The target, an AP complex sigma subunit from Amniota: MIHFILLFSRQGKLRLQKWYTTLSDKERKKITREIVQIILSRGQRTSSFVDWKELKLVYKRYASLYFCCAVENQDNELLTLEIVHRYVEMLDKYFGNVCELDIIFNFEKAYFILDEFIIGGEIQETSKKSAVKAIEDSDMLQETMEEYMNKPTF

The starting design, a 68-residue minibinder with two helices: SAEREALFNQLLDLMKDFGVVYNRDMKELRRLKAEDPNSEEYKRAKRSFKRKMRSYRRRIQAIKARLQ

Here is the predicted structure of the unmutated complex.
Amino acid sequence: MIHFILLFSRQGKLRLQKWYTTLSDKERKKITREIVQIILSRGQRTSSFVDWKELKLVYKRYASLYFCCAVENQDNELLTLEIVHRYVEMLDKYFGNVCELDIIFNFEKAYFILDEFIIGGEIQETSKKSAVKAIEDSDMLQETMEEYMNKPTF
Amino acid sequence: SAEREALFNQLLDLMKDFGVVYNRDMKELRRLKAEDPNSEEYKRAKRSFKRKMRSYRRRIQAIKARLQ
Repeated sequence: MIHFILLFSRQGKLRLQKWYTTLSDKERKKITREIVQIILSRGQRTSSFVDWKELKLVYKRYASLYFCCAVENQDNELLTLEIVHRYVEMLDKYFGNVCELDIIFNFEKAYFILDEFIIGGEIQETSKKSAVKAIEDSDMLQETMEEYMNKPTF
Repeated sequence: SAEREALFNQLLDLMKDFGVVYNRDMKELRRLKAEDPNSEEYKRAKRSFKRKMRSYRRRIQAIKARLQ
């Protein structure tokens, strides 16, 4: 089970957060500071895996962003890293060469896309087409999806 | 400029607020849907959620337009 997901910049600025366990705002802020400090203190050539308390941190850097999943010790860390990669691939497909500013200007879409891969802390068997369809079905994103898809209408 | 910095800080504050609201409300929506997807409680919560998401989308786009 995934306990939380954090997306943060190289400067340690939080851009997205998902919490799948019940925690207070104080606890979430404390964890965020601790995780960001641990990951940013590591060199670029270190492992994508860090033991933290009773969890494993699975993280990867993509351009100016760090993506971190905290999973239970018995979870498949390589599968978790693959799901992180697939999420970034979907962001790339949606935004065309995703960068930090795309997340800042479109954070609502970033949350919606992530929920297609992970529900209740469980990794879903999700295709990229499935995630795009869920976005298309959302009233929240309907105008933006039409612009993004640039589809002919007749 | 001071105006551009203020707009960017507004967007970052909106991002933090959205993260809290989205996660809380989506969890409640999934809970209500699992209980009864045809209930009036679920339907009301879904409409309220869609209205909030539209509001966030409009506010983001307004800030983005002024930054560009």

The modelled site centred on a helical stretch of the target, running from hydrophobic Ile104, Phe105 and Phe107 to Tyr111 and Asp115, beside a strand bearing Arg15, Gln17 and Lys18. The binder's first helix lay along this surface, while its second touched target Phe105, Phe107, Asp139 and Met140. All structures and binding outcomes here were estimated by computation, and none was measured. Each mutant was compared with the parent sequence, meaning the best design up to that point.

Met53Phe replaced a second-helix methionine that rested against target Met140. With it in place, predicted binding fell. The mutant could not be placed reliably on the target, so I can only suggest that a rigid ring fitted less easily than a flexible chain. Met53 stayed.

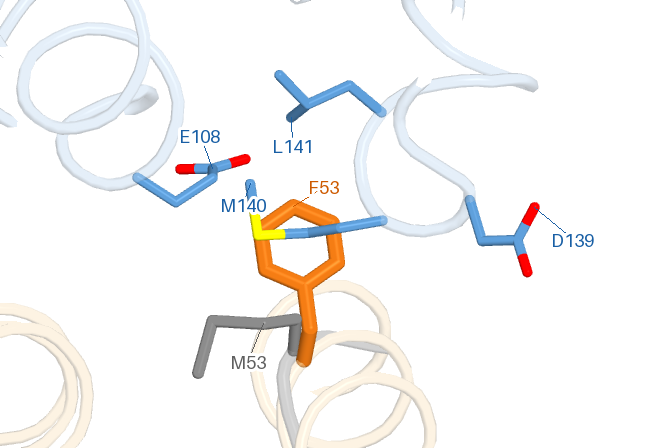
Met53Phe laid onto the parent's pose, with the old side chain gray, the new one orange, and target Glu108, Asp139, Met140 and Leu141 blue. Each close-up shows one of several predicted models, with close polar atoms joined by dashes; only those that persist from model to model count as bonds in the text.

Met15Ile altered a first-helix residue nestled among target Arg15, Ile104 and Phe107. Its predicted effect on binding was unfavorable, and it was dropped. No dependable pose emerged. Isoleucine is still hydrophobic, but it is shorter and branches next to the backbone, so it may have lacked methionine's reach.

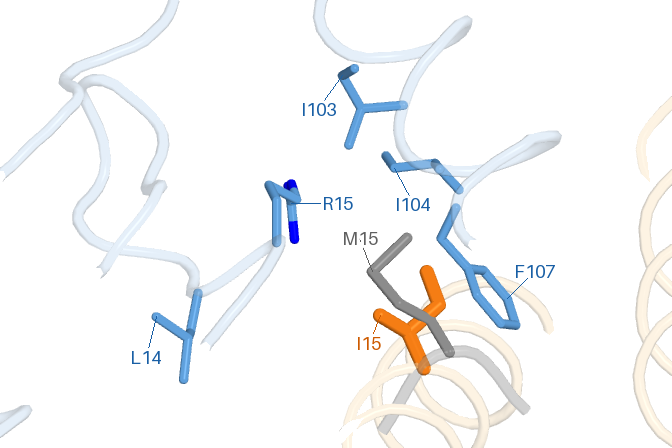
Met15Ile beside target Leu14, Arg15, Ile103, Ile104 and Phe107.

Arg57Phe + Ile60Val + Lys64Gly changed the second helix, where Arg57 had hydrogen-bonded to the backbone of target Met140, Ile60 had touched target Phe105 and Phe107, and Lys64 had leaned on that same Phe105. Weaker binding was computed, and the parent sequence stood. The binding geometry was uncertain. A lost hydrogen bond, less hydrophobic cover and a helix-loosening glycine were all plausible causes.

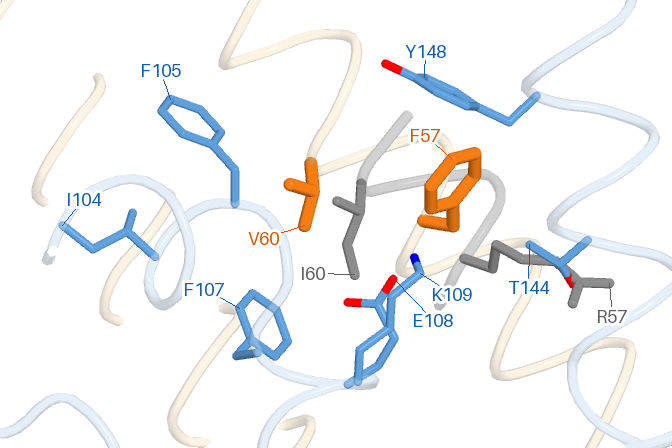
Arg57Phe and Ile60Val with nearby target residues, including Phe105, Phe107, Glu108 and Tyr148.

Met15Leu returned to the methionine contacting target Arg15, Ile104 and Phe107. This mutant's predicted binding was weaker than the parent's, so methionine remained. There was no trustworthy pose to inspect. Since leucine suits helices well and is similarly greasy, side-chain shape probably mattered here, with an unbranched chain fitting better than either branched one.

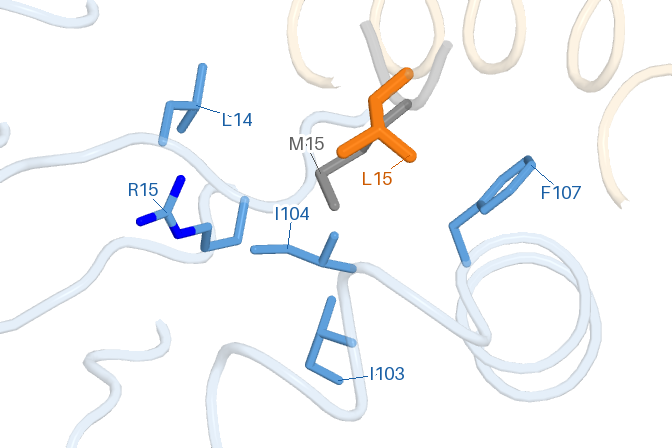
Met15Leu beside target Leu14, Arg15, Ile103, Ile104 and Phe107.

Met26Arg put a positive charge at a first-helix position that had only grazed target Asp115. The modelled interaction kept about the strength of the parent's, and the change was not adopted. Arg26 did form a salt bridge with target Asp115. Its benefit may have been offset by the cost of ordering the side chain and stripping water from the charges.

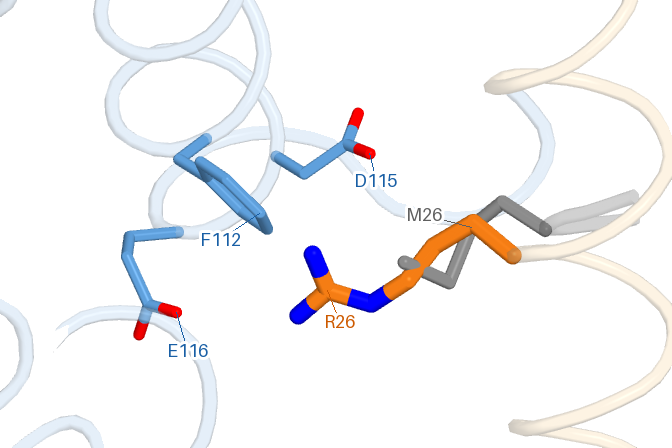
Met26Arg with target Phe112, Asp115 and Glu116.

Met15Leu + Gly19Met + Tyr22Glu combined the leucine beside target Arg15, Ile104 and Phe107 with two more first-helix changes. Gly19 had brushed target Tyr111, while Tyr22 had lain against target Tyr111 and Asp115 and hydrogen-bonded to the latter. Carrying all three, the binder was predicted to be severely impaired, and they were discarded. No clear pose was found. Glutamate could have repelled target Asp115, and methionine could have crowded the space glycine left, though neither was tested alone.

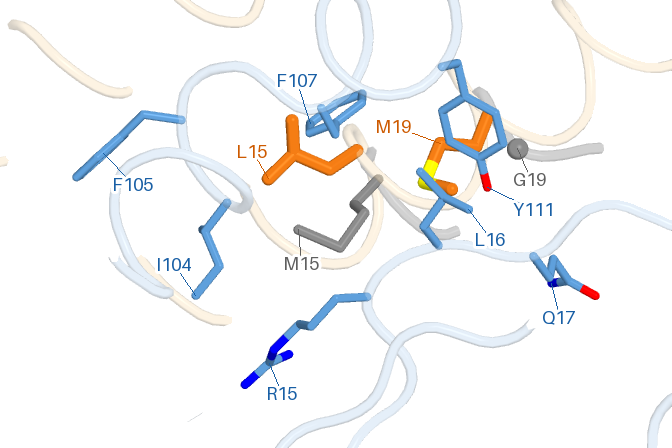
Met15Leu and Gly19Met laid onto the parent's pose, near target Arg15, Gln17, Ile104, Phe107 and Tyr111.

Tyr22Ile changed only the tyrosine that met target Tyr111 and Asp115. With isoleucine there, predicted binding declined, so Tyr22 was retained. The model gave no reliable placement, but isoleucine has neither a flat ring nor a hydroxyl for the aspartate, and either loss could have counted.

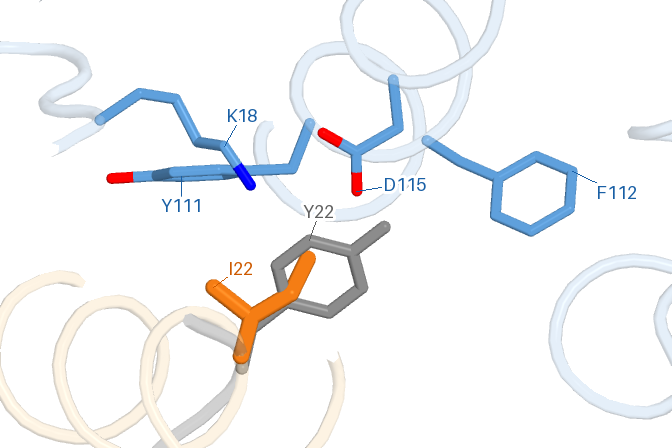
Tyr22Ile laid onto the parent's pose, with target Lys18, Tyr111, Phe112 and Asp115.

Phe18Tyr + Asn23Asp + Met53Tyr involved both helices. Binder Phe18 had sat against target Phe107, Glu108 and Tyr111, Asn23 had hydrogen-bonded to target Lys18 and the Gln17 backbone, and Met53 had touched target Met140. The computed verdict was unfavorable, and none was kept. With the pose unresolved, possible reasons included burying a hydroxyl at position 18, losing a hydrogen-bond donor at 23 and adding bulk at 53.

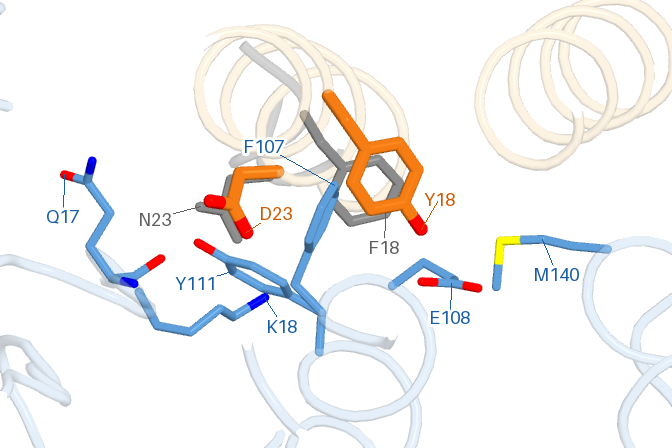
Asn23Asp and Phe18Tyr laid onto the parent's pose, near target Gln17, Lys18, Phe107, Glu108 and Tyr111.

Met26Lys placed another positive residue where methionine had skimmed target Asp115. Much tighter binding was computed, and this became the parent sequence. Lys26 formed a salt bridge with target Asp115. Elsewhere, binder Phe8 gained contact with target Leu101, binder Leu12 reached target Ile104, and binder Asn23 traded its hydrogen bond to target Lys18 for one to the Trp19 backbone. Binder Arg30 lost contact with target Ile119 but also moved away from the like charge of target Lys18. Arginine at 26 had made the same bridge without benefit, so lysine's advantage may have lain in how it let the helix settle.

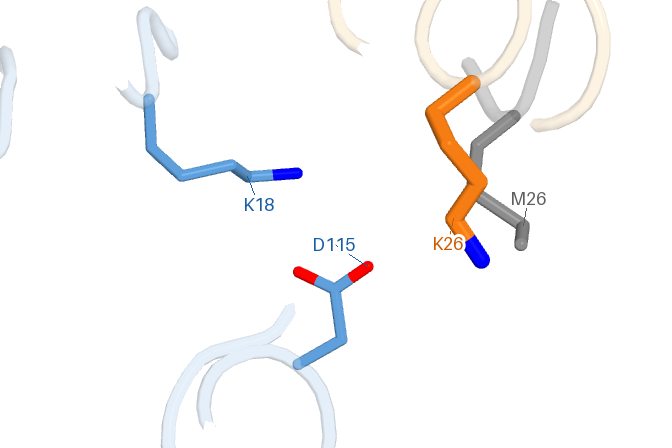
Met26Lys with target Lys18 and Asp115.

Lys27Leu replaced the neighbouring binder residue, which had hydrogen-bonded to Thr22 in a target loop. The mutant's predicted binding was stronger than that of the parent sequence, and it was carried forward. The pose shifted, with Leu27 against target Tyr20. Binder Asn23 now also rested on target Trp19, and binder Lys64 hydrogen-bonded to target Asn106 and the Phe105 backbone. Leucine probably suited this aromatic edge of the site, although the repositioning could have contributed too.

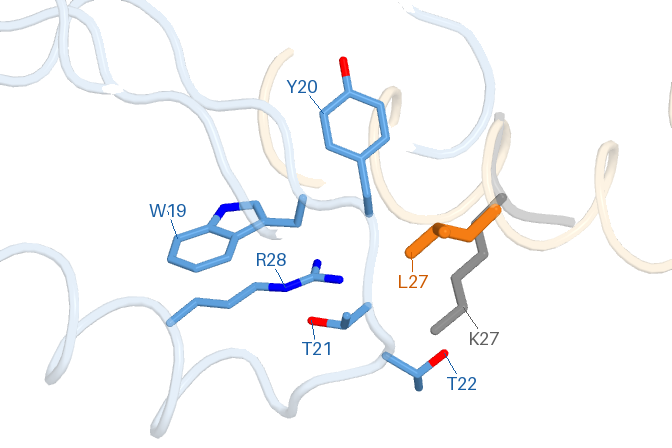
Lys27Leu with target Trp19, Tyr20, Thr21, Thr22 and Arg28.

Leu11Lys changed a first-helix leucine lying against target Ile104 and Phe105. Carrying it, the binder was expected to bind far more weakly, so Leu11 stayed. No convincing pose was obtained. The likely difficulty was pushing a charge against two hydrophobic side chains that could not replace its surrounding water.

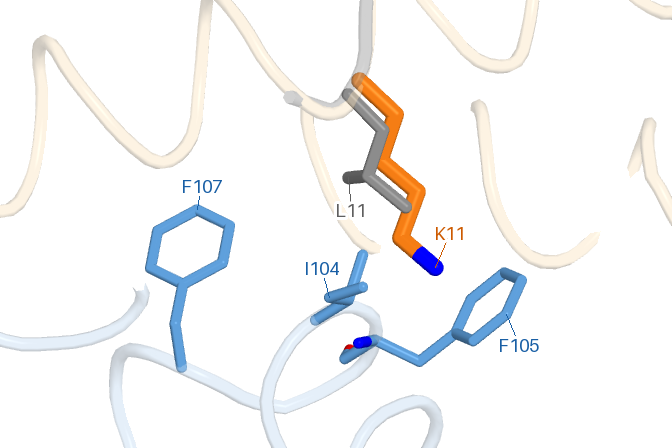
Leu11Lys laid onto the parent's pose, with target Ile104, Phe105 and Phe107.

Arg24Asp + Leu29Ile + Lys50Arg changed two first-helix residues and one second-helix residue, none in steady contact with the target in this parent. With these in place, predicted binding rose, and all three entered the parent sequence. Asp24 formed a salt bridge with target Arg28, Arg50 lay against target Met149, and Ile29 made no lasting contact. Binder Leu27 also reached target Thr21. Reversing the charge opposite an arginine was a sensible explanation, but no mutant isolated it.

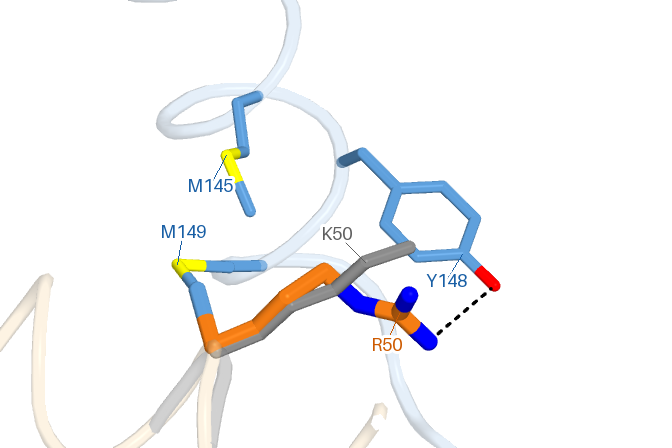
Lys50Arg with the parent binder laid onto the mutant's pose, near target Met145, Tyr148 and Met149.

Phe18Asn + Arg47Lys + Lys64Tyr replaced the ring touching target Phe107, Glu108 and Tyr111, a second-helix arginine with no regular partner, and the lysine bonded to target Phe105 and Asn106. The prediction was strongly unfavorable, and the set was rejected. The complex could not be modelled with confidence. I would suspect the lost aromatic packing or the lost hydrogen bonds, without being able to separate them.

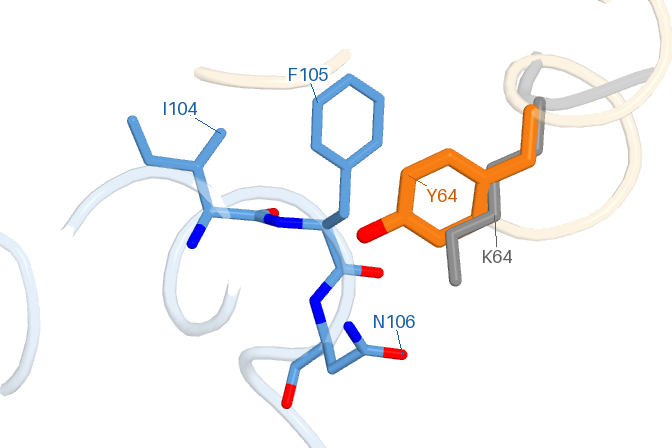
Lys64Tyr laid onto the parent's pose, with target Ile104, Phe105 and Asn106.

Met15Asn + Asp24Met + Ile60Asp altered the methionine among target Arg15, Ile104 and Phe107, the aspartate paired with target Arg28, and the isoleucine now on target Phe107 and Glu108. The calculation gave weaker binding, leaving the parent sequence unchanged. In a shifted pose, Asn15 hydrogen-bonded to the backbone of target Ile104 and still touched Phe107, Met24 hardly reached target Arg28, and Asp60 had no stable contact. Binder Asn23 gained a hydrogen bond to target Tyr111, but binder Leu14, Phe18 and Tyr22 lost their packing on target Phe107, Tyr111 and Lys18, respectively. The new hydrogen bonds apparently did not repay the lost packing and salt bridge.

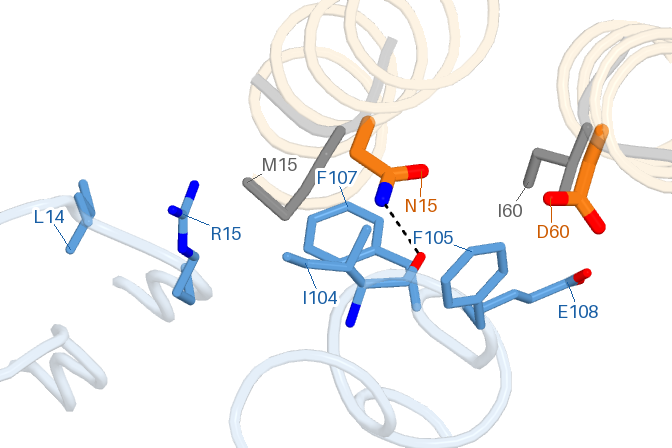
Met15Asn and Ile60Asp near target Arg15, Ile104, Phe105, Phe107 and Glu108.

Met15Lys + Asp24Arg + Met53Phe revisited the same methionine by target Ile104 and aspartate by target Arg28, along with binder Met53, which by now rested on target Phe112. Predicted binding was far weaker than the parent's, and the mutant was set aside. No secure pose was available. A charge in the hydrophobic patch, repulsion from target Arg28 and an awkward ring at 53 might each have contributed.

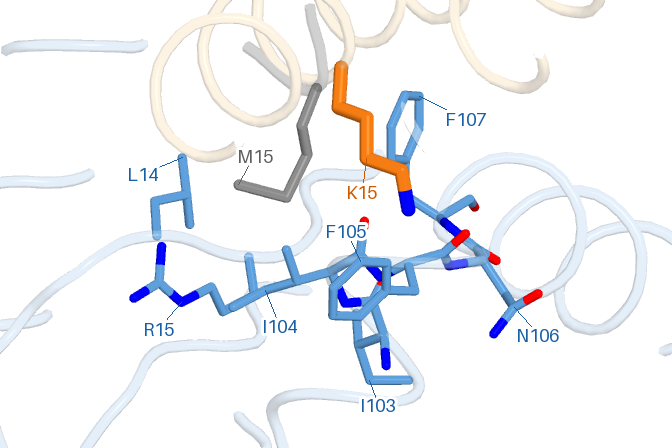
Met15Lys laid onto the parent's pose, near target Arg15, Ile104, Phe105 and Phe107.

Leu14Ala shortened a first-helix side chain that touched target Phe107. The modelled interaction held roughly the parent's strength, and Leu14 was left in place. Ala14 only just reached that ring. Binder Arg57 exchanged a salt bridge with target Glu108 for a hydrogen bond to Gln142, and binder Lys64 lost its bond to target Asn106. Binder Met15, Phe18 and Ile60 also covered target Phe107, which may have made the leucine dispensable.

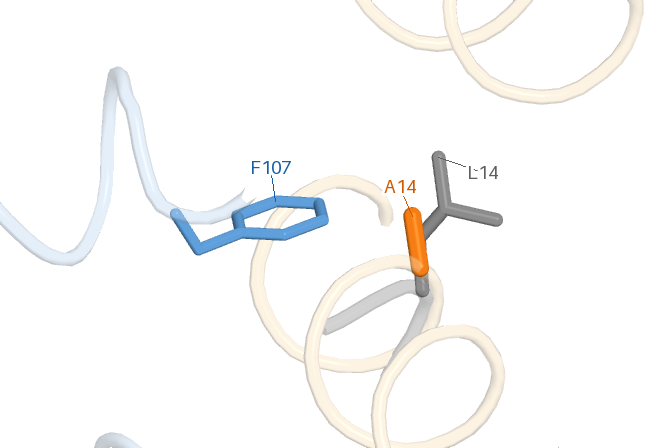
Leu14Ala beside target Phe107.

Tyr22Phe removed the hydroxyl from a residue that contacted target Lys18, Tyr111, Phe112 and Asp115 and hydrogen-bonded to that aspartate. Carrying this change, the binder was greatly impaired in predicted binding, and tyrosine was kept. Phe22 made no persistent target contact despite retaining the ring. Together with Tyr22Ile, this suggested that the hydroxyl's hydrogen bond helped anchor this part of the helix.

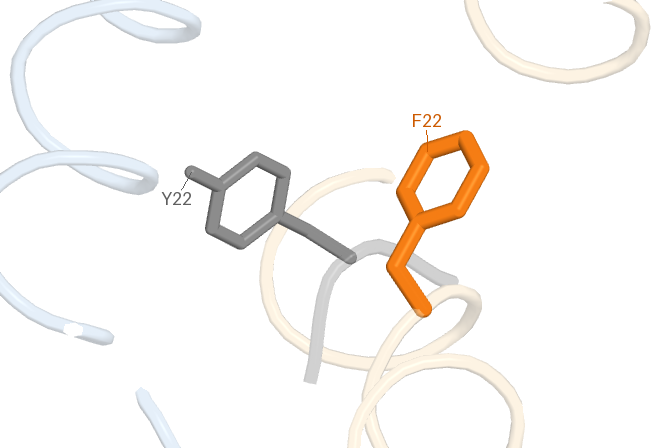
Tyr22Phe with the parent binder laid onto the mutant's pose.

The best design overall carried Arg24Asp + Met26Lys + Lys27Leu + Leu29Ile + Lys50Arg. It had a confidently modelled interface and was predicted to bind far better than the starting design.

Its sequence: SAEREALFNQLLDLMKDFGVVYNDDKLEIRRLKAEDPNSEEYKRAKRSFRRKMRSYRRRIQAIKARLQ

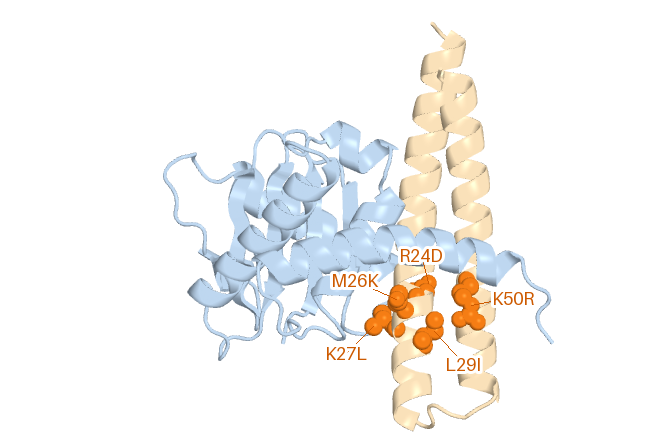
The whole final complex, with the target pale blue, the binder pale orange, and side chains that differ from the start as orange spheres.

For this target, the predictions favored hydrophobic cover over its Ile104, Phe105 and Phe107, supplied by binder Phe8, Leu11, Leu12, Met15, Phe18, Ile60 and Leu67. Binder position 15 preferred methionine to either branched replacement, whereas 14 tolerated alanine. Further along, they favored tyrosine at 22 and lysine at 26, both engaging target Asp115, and leucine at 27 against target Trp19, Tyr20 and Thr21. Hydrogen bonds from binder Asn23 and Lys64 to the target backbone, and a bridge from binder Asp24 to target Arg28, rounded out the model, though those positions were changed only in combinations. The clearest things to avoid, by these predictions, were lysine at binder position 11, branching at 15, loss of the hydroxyl at 22 and phenylalanine at 53.